The target was purine nucleoside phosphorylase from Treponema.

Target sequence: MKSGSVLYGQFTENNDSPVWGMTLRNAGSMRFRWNEVNENRQSFLSELCGRDRKIAQVELYHSKEVVFVNEASECDGIKADGILTSNRSIIPVVTVADCMPIYMYDPVSGVAGMLHSGWKGTGIVENALSLAAEKCGSKPENFRIVLGPHIHDCCYNVDEQRASYFADNFTPDCIKIISPGQYALSLAAANIAVLKRCGVPDRNICIRPECTCCNDKFGSFRRETAPFASLPPEEKAGKFTVQAAFIKF

Starting nanobody, numbered sequentially along its chain: QVQLVESGGGSVQAGGSLRLSCAASGSRFFLALMAWFRQAPGKGREGVAVIVKGTSYADAVKGRFTISQDNAKNTLYLQMNSLKPEDTAMYYCAANDYWYDGTDPFSESLYDYWGQGTQVTVSS

Computed backbone of the complex, before any changes:
Amino acid sequence: MKSGSVLYGQFTENNDSPVWGMTLRNAGSMRFRWNEVNENRQSFLSELCGRDRKIAQVELYHSKEVVFVNEASECDGIKADGILTSNRSIIPVVTVADCMPIYMYDPVSGVAGMLHSGWKGTGIVENALSLAAEKCGSKPENFRIVLGPHIHDCCYNVDEQRASYFADNFTPDCIKIISPGQYALSLAAANIAVLKRCGVPDRNICIRPECTCCNDKFGSFRRETAPFASLPPEEKAGKFTVQAAFIKF
Amino acid sequence: QVQLVESGGGSVQAGGSLRLSCAASGSRFFLALMAWFRQAPGKGREGVAVIVKGTSYADAVKGRFTISQDNAKNTLYLQMNSLKPEDTAMYYCAANDYWYDGTDPFSESLYDYWGQGTQVTVSS
């Protein structure tokens, strides 16, 4: 690993607590598709897991779908936007570039969850909490939640249609008017509204302050593709740096 | 608003022991990175011991000093045994609620929160 290429934090003060992690822009792109080869990602993940752990990974498609796995191979070929596990030998990994990585850990049940949440995936935390309850008897009040680095409302401007969708479906508090037809959207405020409705206490939610668009230590779809605004979305894939977000026991 | 307060410093003869404490308060986030630094008279501040998912020690103190923490009391400790006159310094507690992998954990720039220090004096 390059020096200073991964940001880490911890869920609890216990030595048994997993760490949450996110690669930075200088780690290179962590882009993942089942039918693509990314040698930079492969090298990083090999070093991350070493001999004793396995990588659980899914190809994201901006859904609210979450899978629960006991073994890493249960993710083979799967498209989803979140991974839950209680297996301490598994490192669940998702990718982000401005979208929010949501890190979940319940020290009571031992369940960890690695989620990807963009605007389409806002509310994925509800599906994750429901699945953890179903599979492990987990209770929302025991989960610790980290909302990782993402595009904050200082940089995330949306049109009236998207602003109305968020205000109506989550909370008016996630939207600020910038100018006629232009609105600032807080993905964090929207996801916190969902978490609170599900019974996660406010004291258990930590928000990372880093805006990935403002802070160039991070890869950013919005910042890095701005010079290529005329290109179709599919042609922008190589124009920005994707980060890996993960939980490691 | 995070406050780190060191205690346990004092004077001791060479070969003696001291236990430093650092009480942390006011943090809204878990302080996952904690360390002891020291500054001898006329010298720069240098790292002594770090705790973050494990422990690291400066070569000069390996085998003599032990860093530990009591998470229930938000307290960091430095047990200093077999003290030498060259251990004479102001000892500082430092902390942060995140870290970057692969960086030198003794780099002062990794630490946002610092205590005022406690003096350790070792006489020959």
């Amino acid at each position: 690993m390059k020096s200073g290429s991964v940001l880490y934090g911890q869920f609890t003060e216990n030595n048994d607590s997993p760490v949450w992690g996110m690669t930075l822009r200088n780690a290179g792109s962590m882009r993942f598709r089942w039918n693509e080869v990314n040698e930079n990602r492969q090298s990083f993940l090999s070093e991350l897991c070493g001999r004793d752990r396995k990588i659980a990974q899914v190809e994201l498609y901006h859904s609210k779908e979450v899978v629960f796995v006991n073994e890493a191979s249960e993710c083979d070929g799967i498209k989803a936007d979140g991974i839950l596990t209680s297996n301490r030998s598994i490192i669940p990994v998702v990718t982000v570039a401005d979208c929010m990585p949501i890190y979940m850990y319940d020290p009571v049940s031992g369940v960890a969850g690695m989620l990807h949440s963009g605007w389409k995936g806002t509310g994925i935390v509800e599906n994750a909490l429901s699945l953890a309850a179903e599979k492990c008897g987990s209770k929302p009040e025991n989960f610790r939640i980290v909302l990782g680095p993402h595009i904050h409302d200082c940089c995330y401007n949306v049109d009236e249609q998207r602003a109305s969708y968020f205000a109506d479906n989550f909370t008016p508090d996630c939207i600020k008017i910038i100018s006629p037809g232009q609105y600032a959207l807080s993905l964090a405020a929207a996801n916190i509204a969902v978490l609170k409705r599900c019974g996660v206490p406010d004291r258990n939610i930590c928000i990372r302050p880093e805006c990935t668009c403002c802070n160039d230590k991070f890869g950013s779809f919005r910042r890095e593709t701005a010079p290529f605004a005329s290109l179709p979305p599919e042609e922008k894939a190589g124009k920005f740096t994707v980060q890996a977000a993960f939980i490691k026991f | 608003q995070v406050q780190l307060v060191e205690s346990g410093g004092g004077s001791v003869q060479a070969g003696g022991s001291l236990r430093l404490s650092c009480a942390a308060s006011g943090s809204r986030f878990f302080l996952a990175l904690m360390a002891w630094f020291r500054q001898a008279p006329g010298k720069g501040r240098e790292g002594v011991a770090v705790i973050v998912k494990g422990t690291s020690y400066a070569d000069a103190v390996k085998g003599r000093f032990t860093i530990s923490q009591d998470n229930a009391k938000n307290t960091l400790y430095l047990q200093m045994n077999s003290l030498k006159p060259e251990d004479t310094a102001m000892y500082y507690c430092a902390a942060n609620d995140y870290w970057y992998d692969g960086t030198d954990p003794f780099s002062e720039s990794l630490y946002d929160y610092w205590g005022q220090g406690t003096q350790v004096t070792v006489s020959s």

Every structure and outcome here is a computational prediction, and none has been confirmed by experiment.

The first mutant, K53→N/Y100→A, made the modelled interaction much weaker than that of the starting design, which remained the reference. In the nanobody's CDR3, Y100 had rested against target L7 and L24, while K53 in CDR2 only grazed the target. The mutant could not be placed reliably. Losing a ring that covered two leucines is a plausible cause, though the mutations' effects cannot be separated.

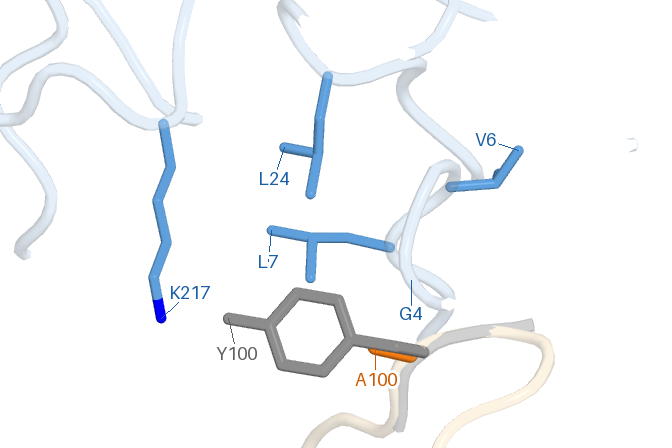
Y100→A near target L7 and L24, with the old side chain gray, the new one orange and target residues blue. Dashes in these pictures mark polar contacts in a single prediction; some don't hold up in repeat predictions, and the text doesn't count them.

With F30→I/K53→R, the modelled interface improved greatly. Where lysine had brushed the surface, R53 hydrogen-bonded to target Q10 and the backbone of N15 and S17, and leaned on V19. Arginine's longer reach and broad, donor-rich tip probably suit this polar patch. In CDR1, I30 kept phenylalanine's contacts with target T12 and E13 but lost Q10. Binder A32 now met Q10, and binder K73 reached target E13 and N15. This mutant became the reference.

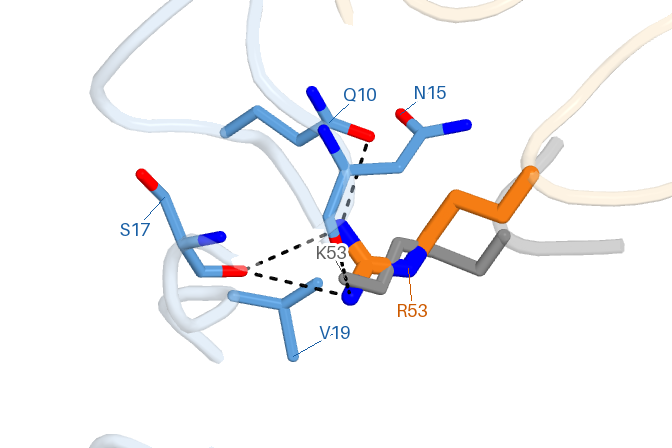
K53→R among target Q10, N15, S17 and V19.

Y98→M/G102→P was expected to reduce affinity and was dropped. In CDR3, M98 still touched target L7 but lost the tyrosine's contact with R208. P102 added contacts along target M1, K2 and S3 and a backbone hydrogen bond with G4, yet binder D101 lost its own bond to G4, and binder K73 disengaged. The proline may have rearranged the loop's grip more than it reinforced it.

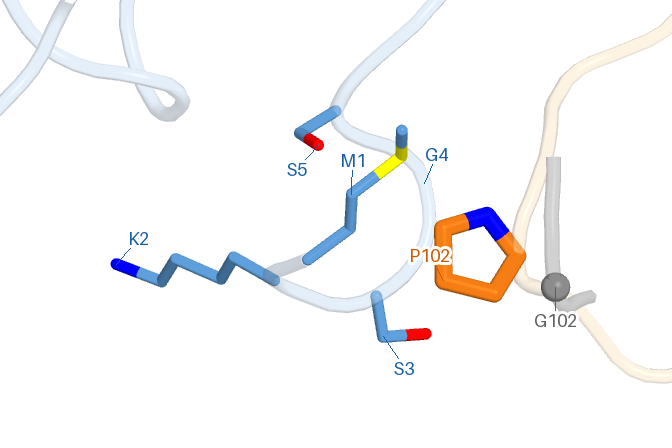
G102→P beside target residues M1 through S5.

I30→P/D101→N made the modelled interaction stronger. P30 lay along target Q10, F11, T12 and E13, a longer stretch than isoleucine had covered. N101 kept aspartate's backbone pairing with target G4 and V6, touched M1, and added hydrogen bonds to the backbone of K2, G4, S5 and V6. An amide can donate hydrogen bonds to backbone carbonyls, which a charged carboxylate cannot, and that probably matters here. In the binder's framework, N71 regained target E13 as K73 let go. Both mutations were carried into the new reference.

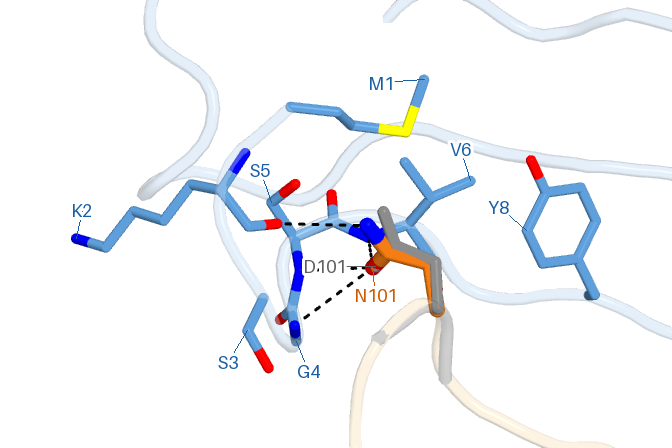
D101→N with target M1 through V6 and Y8.

The modelled interface deteriorated with R53→G/W99→Y. Glycine, having no side chain, gave up all of arginine's hydrogen bonds and made no consistent contact. In CDR3, Y99 preserved the backbone pairing and packing with target Y8, but its smaller ring no longer reached G9, Q10 or V19 as tryptophan had. Either loss could account for the result, and neither mutation was kept.

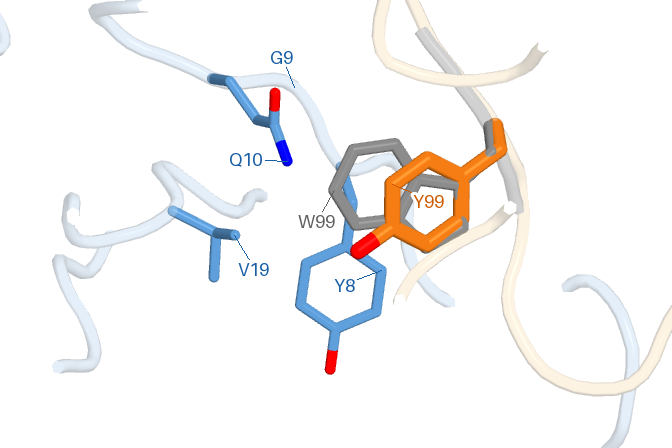
W99→Y next to target Y8, G9, Q10 and V19.

P30→E/R53→K was expected to reduce affinity sharply. E30 only skimmed target Q10 and T12, and its negative charge may have been unwelcome near target E13. K53 retained just a glancing contact with target V19, and binder N71 lost its hydrogen bond to the E13 backbone. Lysine kept arginine's charge but none of its hydrogen bonds, suggesting that positive charge alone is not enough at this position.

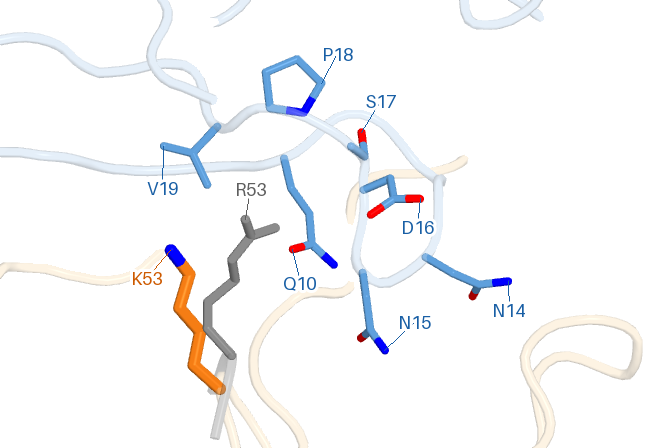
R53→K near target Q10, N15, S17 and V19.

For P30→R/T103→N, the modelled interaction got far weaker. R30 formed hydrogen bonds to target Q10, N15 and the E13 backbone, but lost proline's contact with F11. Meanwhile, binder R53 lost its bond to Q10 and its packing against N15, so the two arginines may have competed for the same partners. Binder position 103 stayed at the fringe of target S3 and G4 with either side chain.

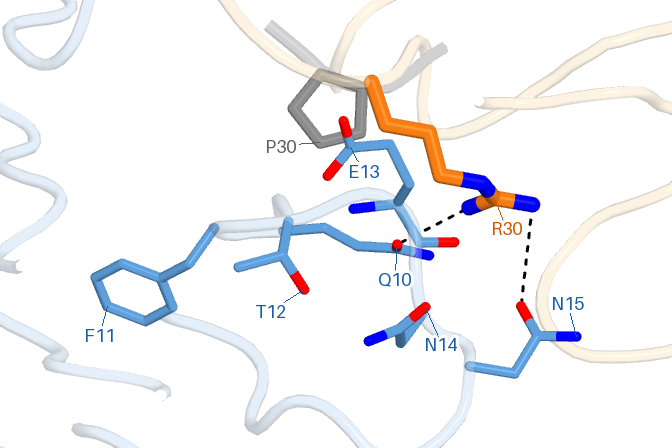
P30→R along target Q10 through N15.

P30→F/Y100→E caused the modelled interface to deteriorate badly. Phenylalanine, the original residue at 30, touched target Q10, T12 and E13 but missed F11. E100 exchanged tyrosine's packing against target L7 and L24 for a salt bridge with K217, and binder N101 gained a hydrogen bond to target S5. These polar gains probably could not repay the lost nonpolar contact, since charged groups must shed water to pair up.

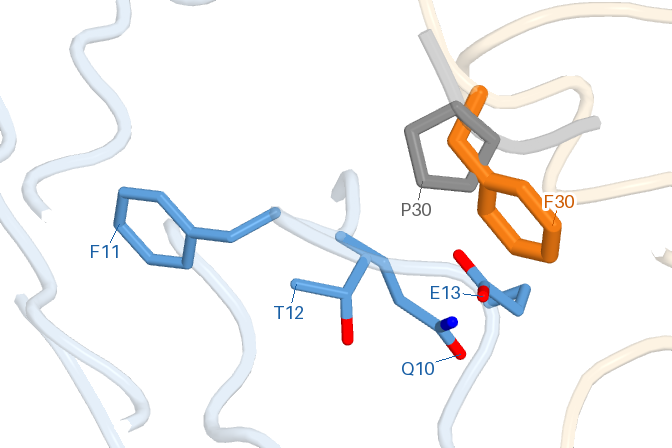
P30→F against target Q10, F11, T12 and E13.

A large reduction in affinity was predicted for P30→Y/N101→L. No dependable binding arrangement emerged, so there were no new contacts to inspect. Leucine is close to asparagine in size, but its side chain cannot hydrogen-bond to the target's N-terminal backbone. Tyrosine also put a bulky ring where compact proline had fitted against target Q10 through E13. Either change could have unsettled the complex.

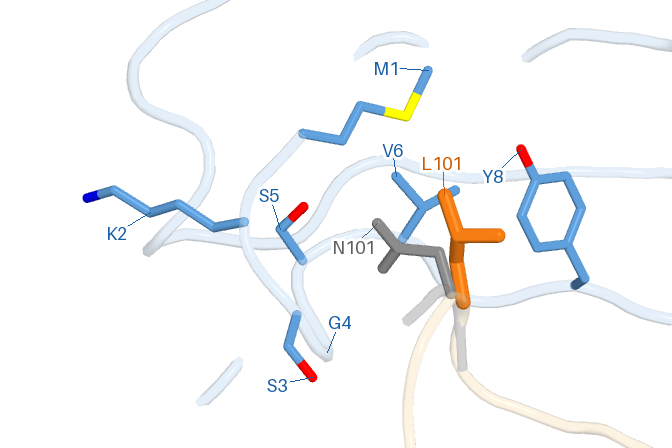
N101→L by target M1 through V6 and Y8.

R53→W/W99→Y left the modelled interaction much weaker. W53 lay against target V19 but made none of arginine's hydrogen bonds to Q10, N15 and S17, so bulk seems a poor substitute for that polar tip. Y99 again held only target Y8, giving up G9, Q10 and V19.

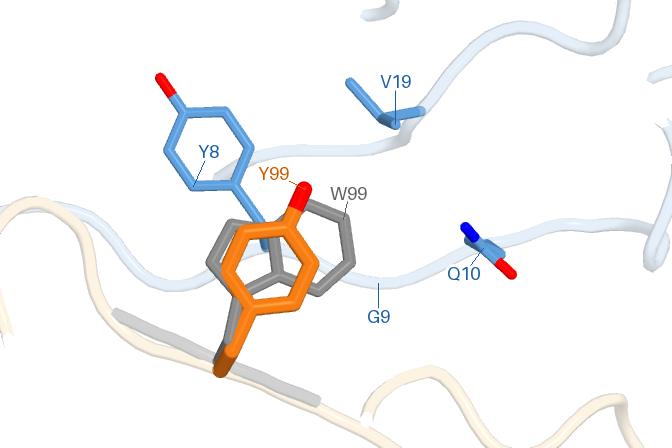
W99→Y with target Y8 through Q10 and V19.

With F29→M/Y98→M, the modelled interface was essentially unchanged, and the reference stayed in place. In CDR1, M29 kept target C206 while trading I205 for R208. M98 this time preserved tyrosine's contacts with both target L7 and R208. A flexible nonpolar chain apparently can stand in for a ring at these positions, which hints that the earlier Y98→M/G102→P setback owed more to the proline or to that particular pairing.

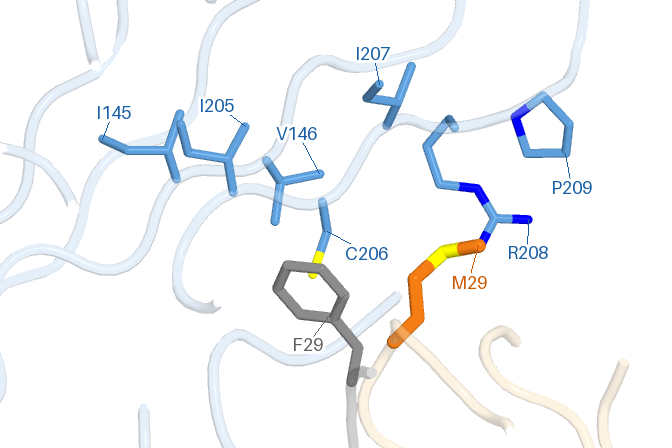
F29→M near target I205, C206 and R208.

P30→W/N101→L weakened the modelled interaction severely. The nanobody found no convincing position on the target, leaving no contacts to compare with those of proline along target Q10 through E13 or of asparagine at the N-terminus. The result echoed P30→Y/N101→L, but both mutants combined a large ring at 30 with the loss of the amide at 101, so neither change could be singled out.

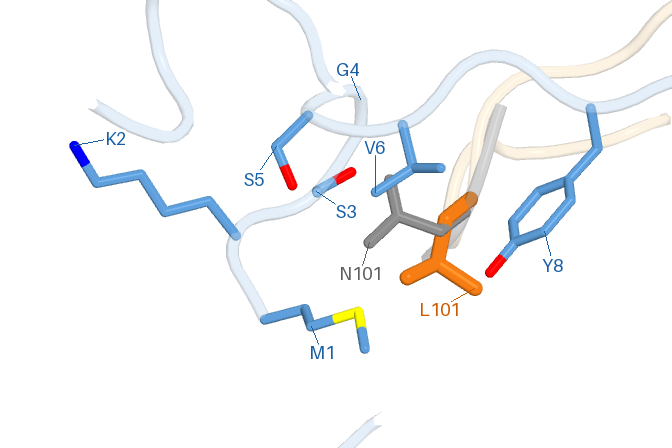
N101→L alongside target M1 through V6 and Y8.

R53→A/D97→E was expected to reduce affinity substantially. In CDR3, E97 maintained the salt bridge that aspartate had made with target R208. A53 touched target Q10 but lost arginine's hydrogen bonds and its contacts with N15 and V19. That makes position 53 the likelier source of the damage, although the longer acid at 97 was not tested alone.

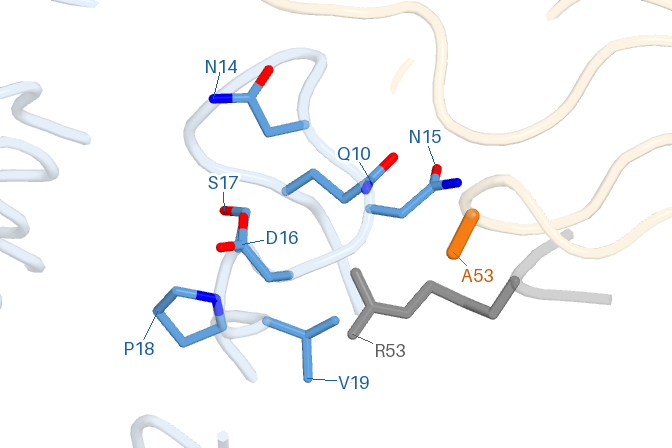
R53→A facing target Q10 and N14 through V19.

The modelled interface improved with Y100→L/P105→Y. L100 stayed against target L7 and touched G4 in place of L24, so an aromatic ring did not appear necessary there. Neither proline nor tyrosine at binder position 105 made lasting contact with the target. The contacts do not clearly explain the gain, which might reflect leucine's fit or an indirect effect on the shape of CDR3. This mutant took over as the reference.

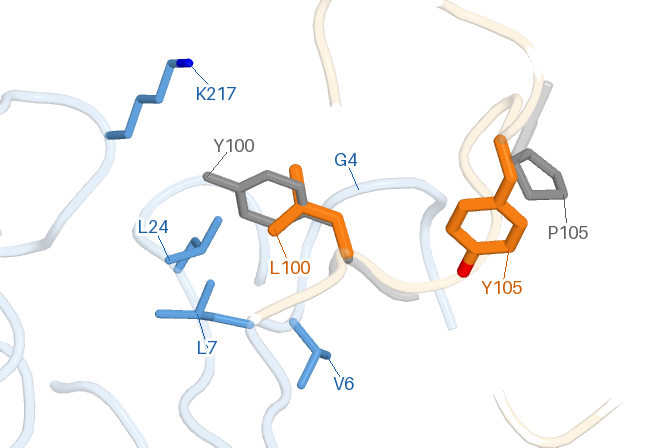
Y100→L/P105→Y with target G4, V6, L7, L24 and K217.

R28→T/N101→D made the modelled interaction weaker. In CDR1, R28 had formed a salt bridge with target D202 and hydrogen bonds to the backbone of D202 and I205, whereas the short, uncharged T28 merely brushed C206. D101 kept the backbone pairing with target G4 and V6 and still bonded to the S5 and V6 backbone, but lost asparagine's side-chain bonds to K2 and G4 and its contact with M1. Binder N71 also stopped packing against target E13. Both mutations removed polar contacts, so both may have contributed.

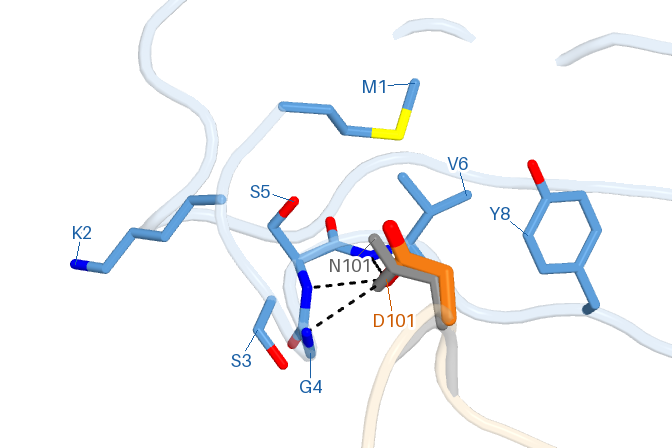
N101→D next to target M1 through V6 and Y8.

With L100→K/N101→L, the modelled interface deteriorated markedly, and no trustworthy complex was obtained. Lysine brought a charge to the spot where leucine had sat against target G4 and L7, while leucine at 101 again removed the amide that had bonded to the target's backbone. Every mutant carrying N101→L had lost a well-defined position, whatever its partner mutation, which casts suspicion on that change without isolating it.

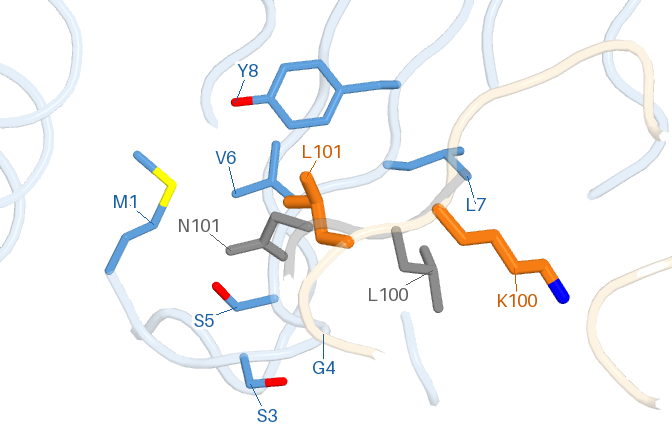
L100→K/N101→L overlaid on the earlier design's pose, near target M1 and S3 through Y8.

F29→Y/A32→E was expected to reduce affinity greatly. Y29 touched target C206 just as phenylalanine had. E32, also in CDR1, kept alanine's contact with target Q10 and added a hydrogen bond to it, but other contacts suffered: binder P30 lost Q10, and binder R53 and N71 lost their bonds to the backbone of target S17 and E13, respectively. The larger, charged glutamate may have crowded a site that several binder residues already shared.

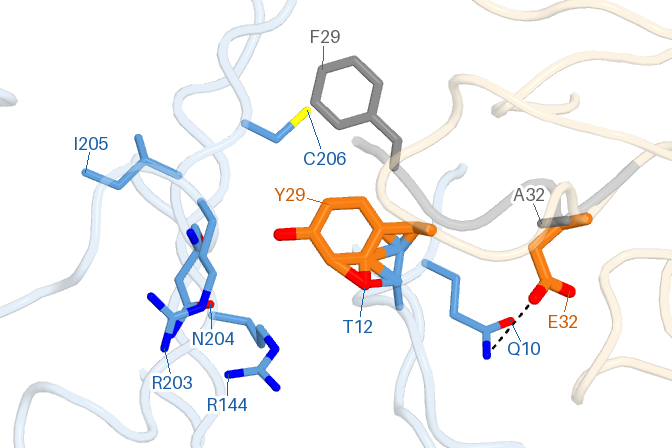
F29→Y/A32→E with target Q10, T12, I205 and C206.

The best design overall was the reference established by Y100→L/P105→Y. It differed from the starting nanobody by F30→P/K53→R/Y100→L/D101→N/P105→Y, and its modelled interaction was far stronger, with a confidently predicted interface.

Final sequence: QVQLVESGGGSVQAGGSLRLSCAASGSRFPLALMAWFRQAPGKGREGVAVIVRGTSYADAVKGRFTISQDNAKNTLYLQMNSLKPEDTAMYYCAANDYWLNGTDYFSESLYDYWGQGTQVTVSS

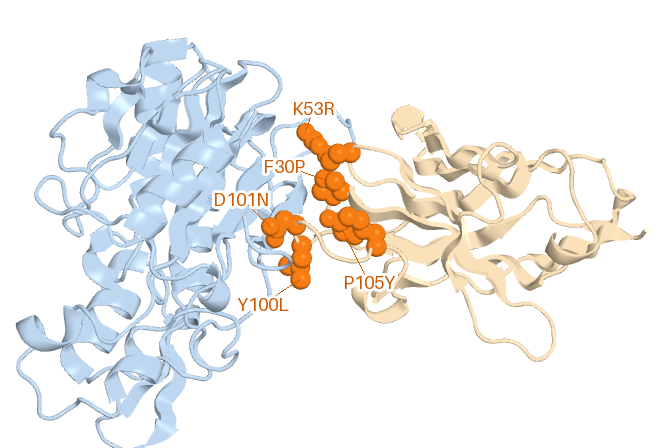
The final complex, with the target pale blue, the binder pale orange and the side chains that differ from the start as orange spheres.

For this target, the predictions favor a binder whose CDR3 pairs backbone to backbone with the target's N-terminal stretch. That loop did best with tryptophan at 99 spanning target Y8 through Q10 and V19, a sizeable nonpolar residue such as leucine at 100 against L7, and asparagine at 101 bonding to the exposed backbone. Around target Q10 through S17, they favor arginine at binder position 53 for its hydrogen bonds, compact proline at 30 and a small residue at 32. Binder R28 and D97 supply complementary charges for target D202 and R208, while positions 29 and 98 tolerated methionine in place of their rings.

Because the mutations came in pairs, the warnings are inferences. The predictions argue against replacing binder R53, shrinking W99, putting a charge or a tiny side chain at 100, making 101 nonpolar, or placing bulky or charged residues at 30 and 32. A new hydrogen bond or salt bridge tended not to help when it came at the cost of contacts already in place.